# Side-chain changes in a minibinder against a Halobacteriales HXTX phosphoesterase

Target, the HXTX phosphoesterase (possibly a single domain of it): MVAKRLATDDHPASVVEARAREVLADQPAVAVRITGVDWFAEPTSGTAPVVYLAVESPGLHDLHRTLCDAFHTVPRLEGEEYTPHVTVARGGDRASGRRLLDRDIEPIEWVVDELAFYDAARVVESGRVSLG

Starting minibinder, 75 residues: ETHLEYFKKNASGYAFILVKIPEKVLDEIIKLWKESGFTDEDIKKIAESKAKTEKELKKKLEKQWIIMDIIDQNQ

Co-folded model of the target and the binder:
């Protein structure tokens, strides 16, 4: 689940990661709740629809906002439009997506006390940071 | 186009901060697919997986999960 994108146009990933660790130094652990199934009917890619587990977390939105204060907010994906989600399925027909959307799920809760850094250019996890 | 190819095309200008999802969330996803009438073949197509068992599919998803969550953003 993505908490924030960190643009590397001006600085390498290691520099933005070090800055993010400073921004997150006092960040509390975050409660996360999975509450239902939803979809992106027309995602930016041609692989519609994207079916996902909807996430409710005031703390995750606060964490995202804190990072938006320190880093560039990606238009349409971040800031007020930030939609935390866990992908279930992508591509396939709308009937298959509809069957998933019609399901009720029991709420799933956990506490996020650690975040991962991911270097997209190298396709690897590059580090971790504790919360709380 | 594979998940990795799409990822490299669209995500390589970023580092990411991620929340790792617990195994119980992956278990719920697999349960949701099965209860919704998806066959093992349907699930493999959705996950871009050649896994032959639920255990192999779950391992495949854990390795691909980060890429899928990054790619599957709206707007």
């Amino acid at each position: 689940m993505v908490a924030k994108r960190l643009a590397t146009d001006d600085h390498p990933a290691s520099v933005v990661e070090a800055r993010a660790r400073e921004v997150l130094a006092d960040q509390p652990a975050v409660a996360v709740r999975i509450t239902g199934v939803d979809w992106f009917a027309e995602p930016t890619s041609g692989t519609a629809p994207v079916v996902y587990l909807a996430v409710e977390s005031p703390g995750l939105h606060d964490l995202h906002r804190t990072l938006c204060d320190a880093f560039h907010t990606v238009p349409r994906l971040e800031g007020e439009e930030y939609t935390p989600h866990v992908t279930v399925a992508r591509g396939g027909d709308r009937a298959s997506g509809r069957r998933l959307l019609d399901r009720d799920i029991e709420p799933i809760e956990w506490v996020v006390d650690e975040l991962a850094f991911y270097d997209a250019a190298r396709v690897v996890e590059s580090g971790r940071v504790s919360l709380g | 186009e594979t998940h990795l190819e799409y990822f490299k095309k669209n995500a390589s200008g970023y580092a990411f901060i991620l929340v790792k999802i617990p195994e119980k969330v992956l278990d719920e996803i697999i349960k949701l697919w099965k209860e919704s009438g998806f066959t093992d073949e349907d699930i493999k197509k959705i996950a871009e997986s050649k896994a032959k068992t639920e255990k192999e599919l779950k391992k495949k998803l854990e390795k691909q999960w980060i890429i899928m969550d990054i790619i599957d953003q709206n707007q």

The binder's strand, Tyr14 to Val19, formed backbone hydrogen bonds with the target's N-terminal strand on one side and target Ala116 to Ala120 on the other. Binder helix 2 covered a largely hydrophobic target surface including Val88, Leu100, Ile108 and Trp110. Helix 1 reached target Val123, while helix 4 and the tail lay near target Thr87 and Arg90.

All contacts and outcomes here came from computed structures and their evaluated interfaces, with nothing measured. Each variant was compared with the parent, the best design up to that point, and its mutations were kept only where stated.

## P22S+W65F

P22S+W65F left predicted binding unchanged. Binder Ser22 rested against target Trp110 as proline had, while the smaller ring at binder position 65 only grazed target Thr87, where tryptophan had made fuller contact. Neither the rigid proline nor the large indole appeared essential in this parent.

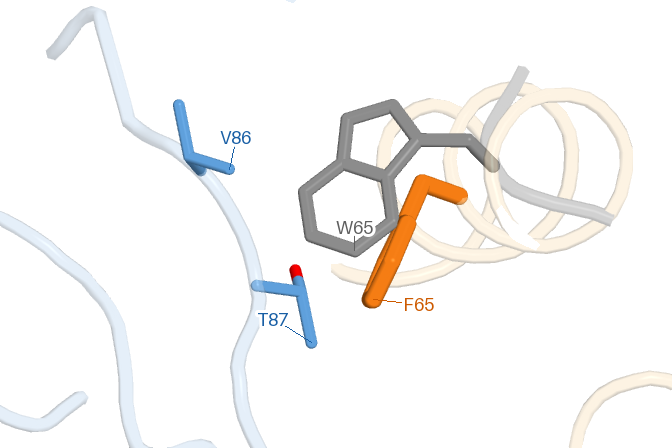
W65F beside target Val86 and Thr87, with the old side chain gray, the new one orange and target residues blue. Throughout, dashed lines are the polar contacts of just the one model drawn; the text follows the consensus of the predictions, so the two can differ.

## K8N+L32F

K8N+L32F scored about level with the parent. Binder Phe32 kept leucine's contacts with target Leu100 and Arg103 and also reached Val37 and Val88, while position 8 stayed peripheral. Binder Tyr14 and Asp72 lost backbone hydrogen bonds, which may have offset the added hydrophobic contact.

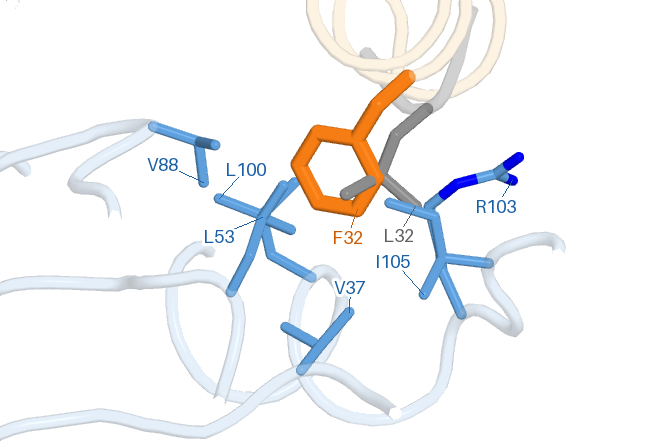
L32F among target Val37, Val88, Leu100 and Arg103.

## Y14F+I70F

With Y14F+I70F, the prediction hardly moved. Binder Phe14 stayed against target Arg5 and Ala7 but left Leu6 and Val74, and its backbone bonded to target Thr8 instead of Ala120. Binder Phe70 lost isoleucine's contacts with target Arg5 and Tyr118. A new hydrogen bond from binder Gln73 to target Arg5 possibly compensated.

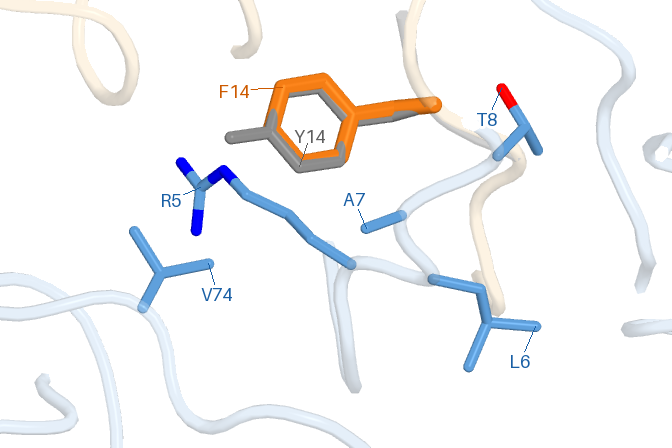
Y14F with target Arg5, Leu6, Ala7, Thr8 and Val74.

## L18F+N74Q

L18F+N74Q was predicted to be harmless, without any gain. Binder Phe18 preserved the strand pairing and the contact with target Tyr118, trading target Val2 for Ala116 and Phe117. In the tail, binder Gln74 remained against target Phe40 and added a backbone hydrogen bond to Thr44.

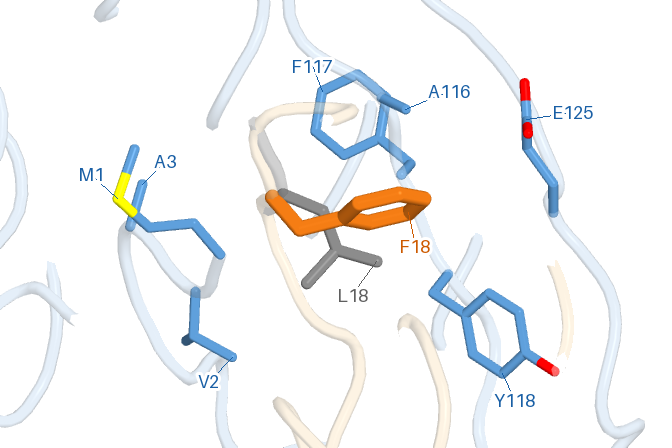
L18F near target Val2, Ala116, Phe117 and Tyr118.

## I70W+Q75D

I70W+Q75D came out about even with the parent. Binder Asp75 replaced a loosely engaged glutamine, forming a salt bridge with target Arg76 and a backbone hydrogen bond to Thr44. Binder Trp70, however, gave up isoleucine's contact with target Tyr118 and its backbone bond to Arg5. The gain and loss may have cancelled.

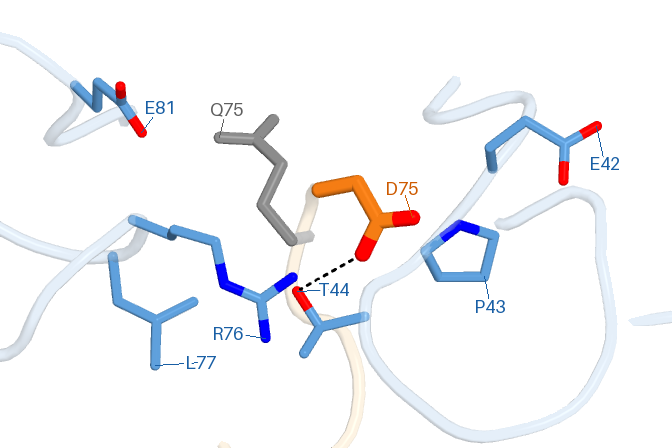
Q75D with target Thr44, Arg76 and Glu81.

## F38L+W65F

Predicted binding was unchanged by F38L+W65F. Binder Leu38 no longer held the contact that phenylalanine had made with target Leu100, whereas binder Phe65 this time kept tryptophan's contact with target Thr87. The aromatic ring at loop position 38 therefore seemed dispensable.

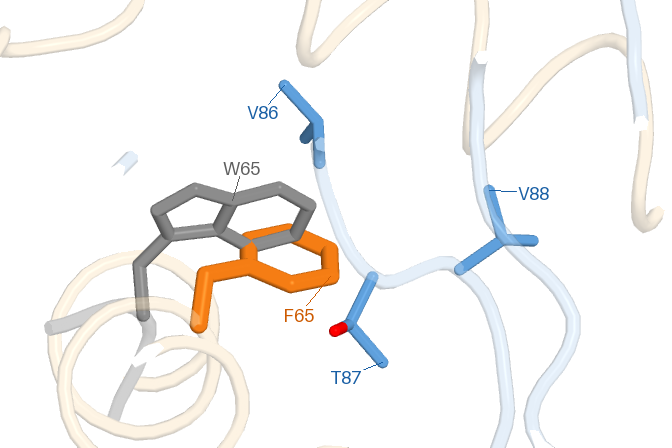
W65F next to target Val86, Thr87 and Val88.

## L18I+W65L

L18I+W65L came out far ahead in the prediction and became the parent. Binder Ile18 kept leucine's contacts with target Val2 and Tyr118 and its backbone bond with Ala116. Binder Leu65 only skimmed target Thr87 and Val88, engaging less than tryptophan had. Elsewhere, binder Lys8 reached target Val123, and binder Leu32 reached target Val37.

These contacts did not explain so large a gain. Beta-branched isoleucine generally suits strands and leucine suits helices, so better support for the binder's fold was plausible, but neither mutation was tested alone.

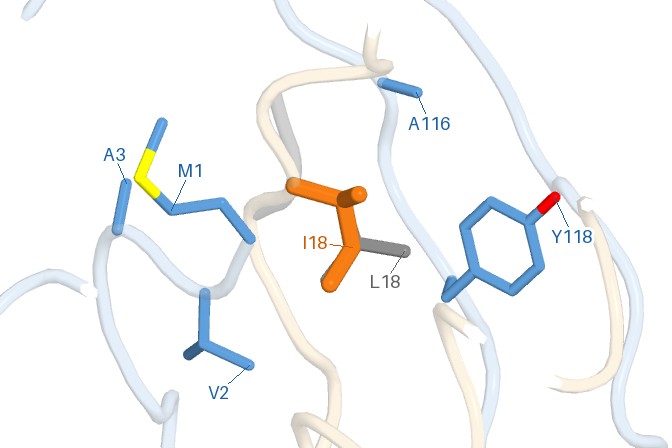
L18I with target Val2, Ala116 and Tyr118.

## F7M+I71D

F7M+I71D scored about the same as the new parent. Binder Met7 covered target Ala120 and Val123 as phenylalanine had, suggesting that a flexible hydrophobic chain sufficed there. Binder Asp71 lost most of isoleucine's contact with target Arg90 and, despite the opposite charges, formed no salt bridge.

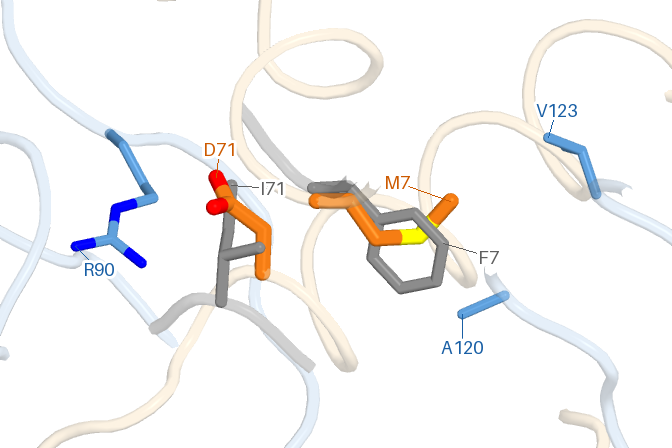
F7M+I71D with target Arg90, Ala120 and Val123.

## F38M+Q73N

F38M+Q73N made no clear difference to predicted binding. Binder Met38 lost contact with target Leu100, just as leucine had. Shortening binder Gln73 to asparagine removed its hydrogen bond to target Arg5 and loosened its contact with Leu77. These loop interactions apparently contributed little.

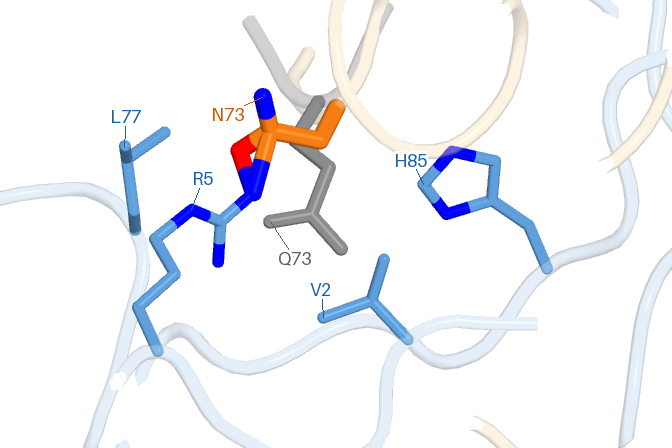
Q73N near target Arg5, Leu77 and His85.

## A11L+W33Y

A11L+W33Y was predicted to bind more tightly, and both mutations were carried forward. Binder Tyr33, like tryptophan, laid an aromatic ring against target Val88 and hydrogen-bonded to its backbone. Binder Leu11 remained as marginal to target Ala120 as alanine had been.

The mutated positions thus offered no obvious explanation. Shifts elsewhere, including a new hydrogen bond between binder Gln73 and target Glu78, may have contributed.

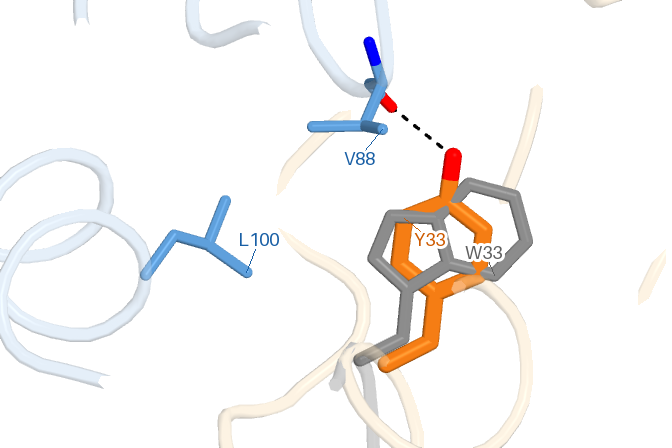
W33Y beside target Val88 and Leu100.

## S12G+P22S

S12G+P22S scored below the parent. Binder position 12 still only brushed target Ala120 and Ala121, and position 22 still met target Trp110, but binder Lys24, Asp72 and Gln73 lost hydrogen bonds. Adding glycine and removing proline could have loosened the loops flanking the binder's strand. P22S had been tolerated earlier, though with another partner and parent, so S12G could not be singled out.

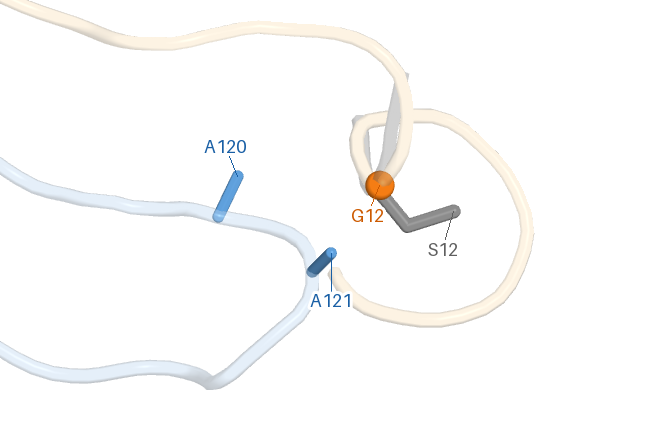
S12G next to target Ala120 and Ala121.

## S12D+F16Y

Predicted binding was reduced by S12D+F16Y. Binder Asp12 engaged target Ala121 more closely than serine had, adding a backbone hydrogen bond. Binder Tyr16 retained phenylalanine's contacts with target Arg5, Tyr118 and Ala120, and its hydroxyl gained no target partner. These local contacts did not account for the decline, although binder Tyr14, Asp69 and Ile70 lost some packing.

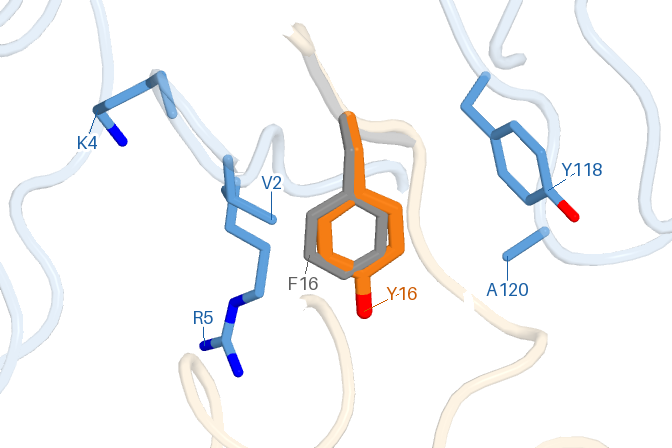
F16Y among target Arg5, Tyr118 and Ala120.

## I17K+M68R

I17K+M68R fell far behind in the prediction. Binder Ile17 had sat among the target's hydrophobic Ala3, Leu6, Leu67, Leu115 and Phe117. Lysine kept the backbone pairing but packed only against the last two. Binder Arg68 retained target Thr87 while losing methionine's contacts with Ala89 and Arg90.

Burying a charge in a nonpolar pocket was a likely cost, although placing arginine near target Arg90 could also have hurt.

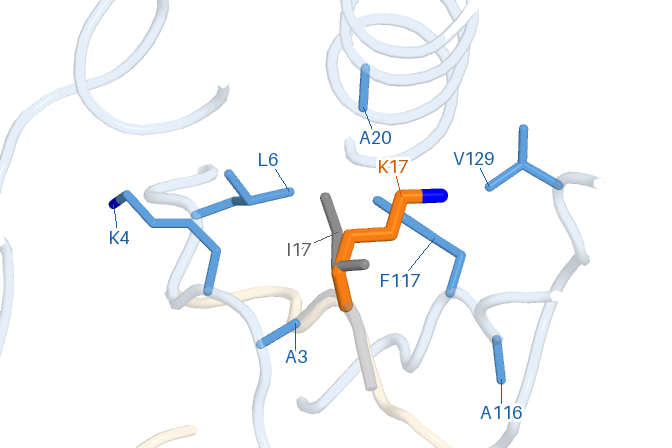
I17K with target Ala3, Lys4, Leu6 and Phe117.

## A15L+S36T

A15L+S36T was predicted to bind more weakly. Binder Ala15 had contacted just target Leu6, while leucine also reached Val16, Glu17, Phe117 and Asp119. Binder Thr36 kept serine's backbone bond to target Arg99 and extended its packing from Leu100 to Arg99 and Arg103. The extra contacts may have reflected crowding at positions better suited to small residues.

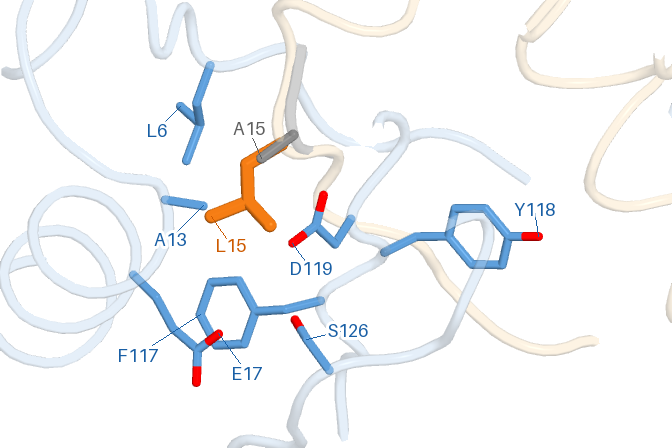
A15L among target Leu6, Glu17, Phe117 and Asp119.

## Y14M+V19L

Y14M+V19L finished level with the parent in the prediction. Binder Met14 kept target Arg5 but lost Ala7. Binder Leu19 stayed against target Val112 and exchanged its packing with Met1 for Ala3, Leu60 and Leu115. Both positions remained hydrophobic and kept their backbone pairing, which probably explained the tolerance.

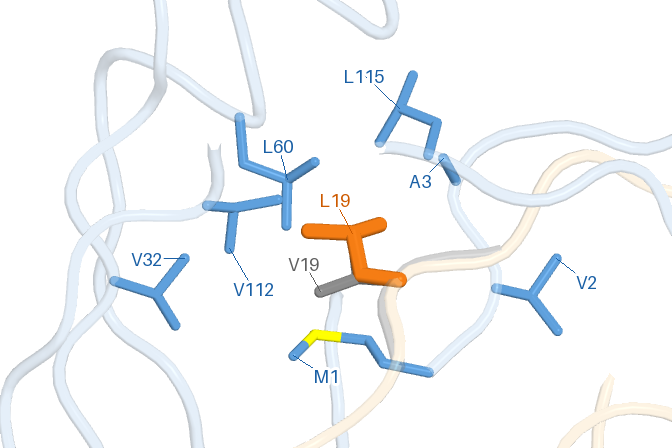
V19L with target Met1, Ala3, Leu60, Val112 and Leu115.

## Y33T+Q75T

Y33T+Q75T was predicted to be very harmful. Binder Thr33 lost tyrosine's hydrogen bond to the target Val88 backbone and most of its packing there, and binder Thr75 lost glutamine's contact with target Phe40. Position 75 had accepted aspartate earlier, so the likelier cause was threonine at position 33 lacking the reach of tyrosine or tryptophan.

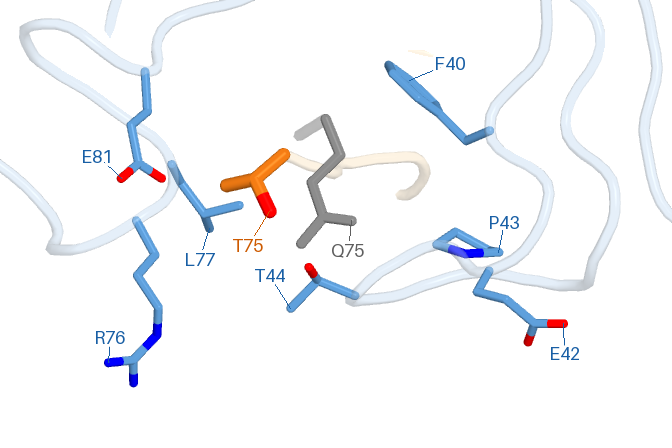
Q75T near target Phe40, Thr44, Arg76 and Leu77.

## E28I+S36Y

E28I+S36Y scored far below the parent. Binder Ile28 kept glutamate's contact with target Ile108 but lost Ile105. Binder Tyr36 lay against target Arg99 and Leu100 without serine's backbone hydrogen bond to Arg99. A bulky ring may have displaced this end of helix 2, consistent with the milder decline in the threonine variant, though neither change at position 36 was isolated.

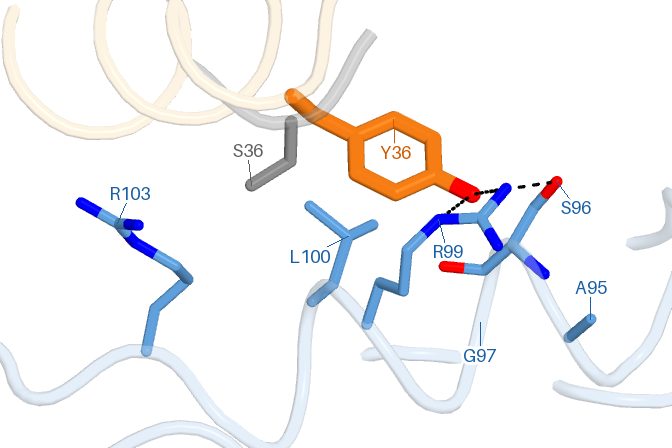
S36Y beside target Ser96, Arg99, Leu100 and Arg103.

## The resulting design and what the target favored

The best design overall carried A11L+L18I+W33Y+W65L: ETHLEYFKKNLSGYAFIIVKIPEKVLDEIIKLYKESGFTDEDIKKIAESKAKTEKELKKKLEKQLIIMDIIDQNQ

It scored far above the starting design, and its interface was predicted with confidence.

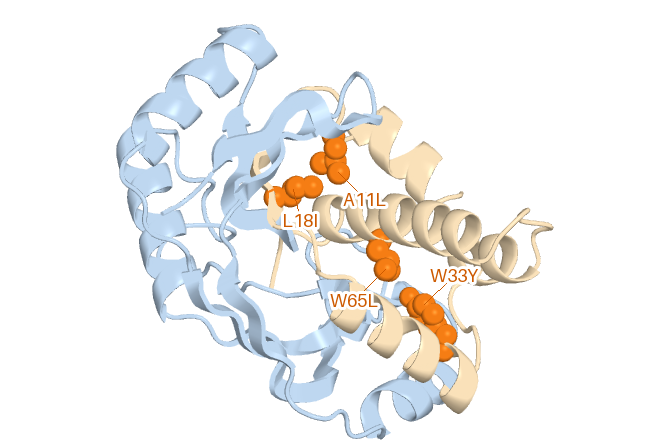
The final complex, with the target pale blue, the binder pale orange and the side chains of A11L+L18I+W33Y+W65L as orange spheres.

The predictions favored a binder strand paired with the target along both edges, with hydrophobic Ile17 in the pocket around target Leu6, Leu67 and Phe117. Binder Ile18 was favored together with Leu65, while positions 14 and 19 accepted other nonpolar side chains.

On binder helix 2, the preferred designs had hydrophobic residues at 25, 29 and 32 and an aromatic hydrogen-bond donor at 33 that could reach the target Val88 backbone. Tyrosine, introduced alongside Leu11, did best. Binder positions 38 and 70 and the tail were more forgiving.

The changes to avoid, all inferred from paired mutations, were positive charge at binder positions 17 and 68, a short side chain at 33, more bulk at Ala15 or Ser36, and replacement of Ser12. Added contacts alone did not reliably improve predicted binding, which seemed to depend more on side chains fitting the available space and the local backbone.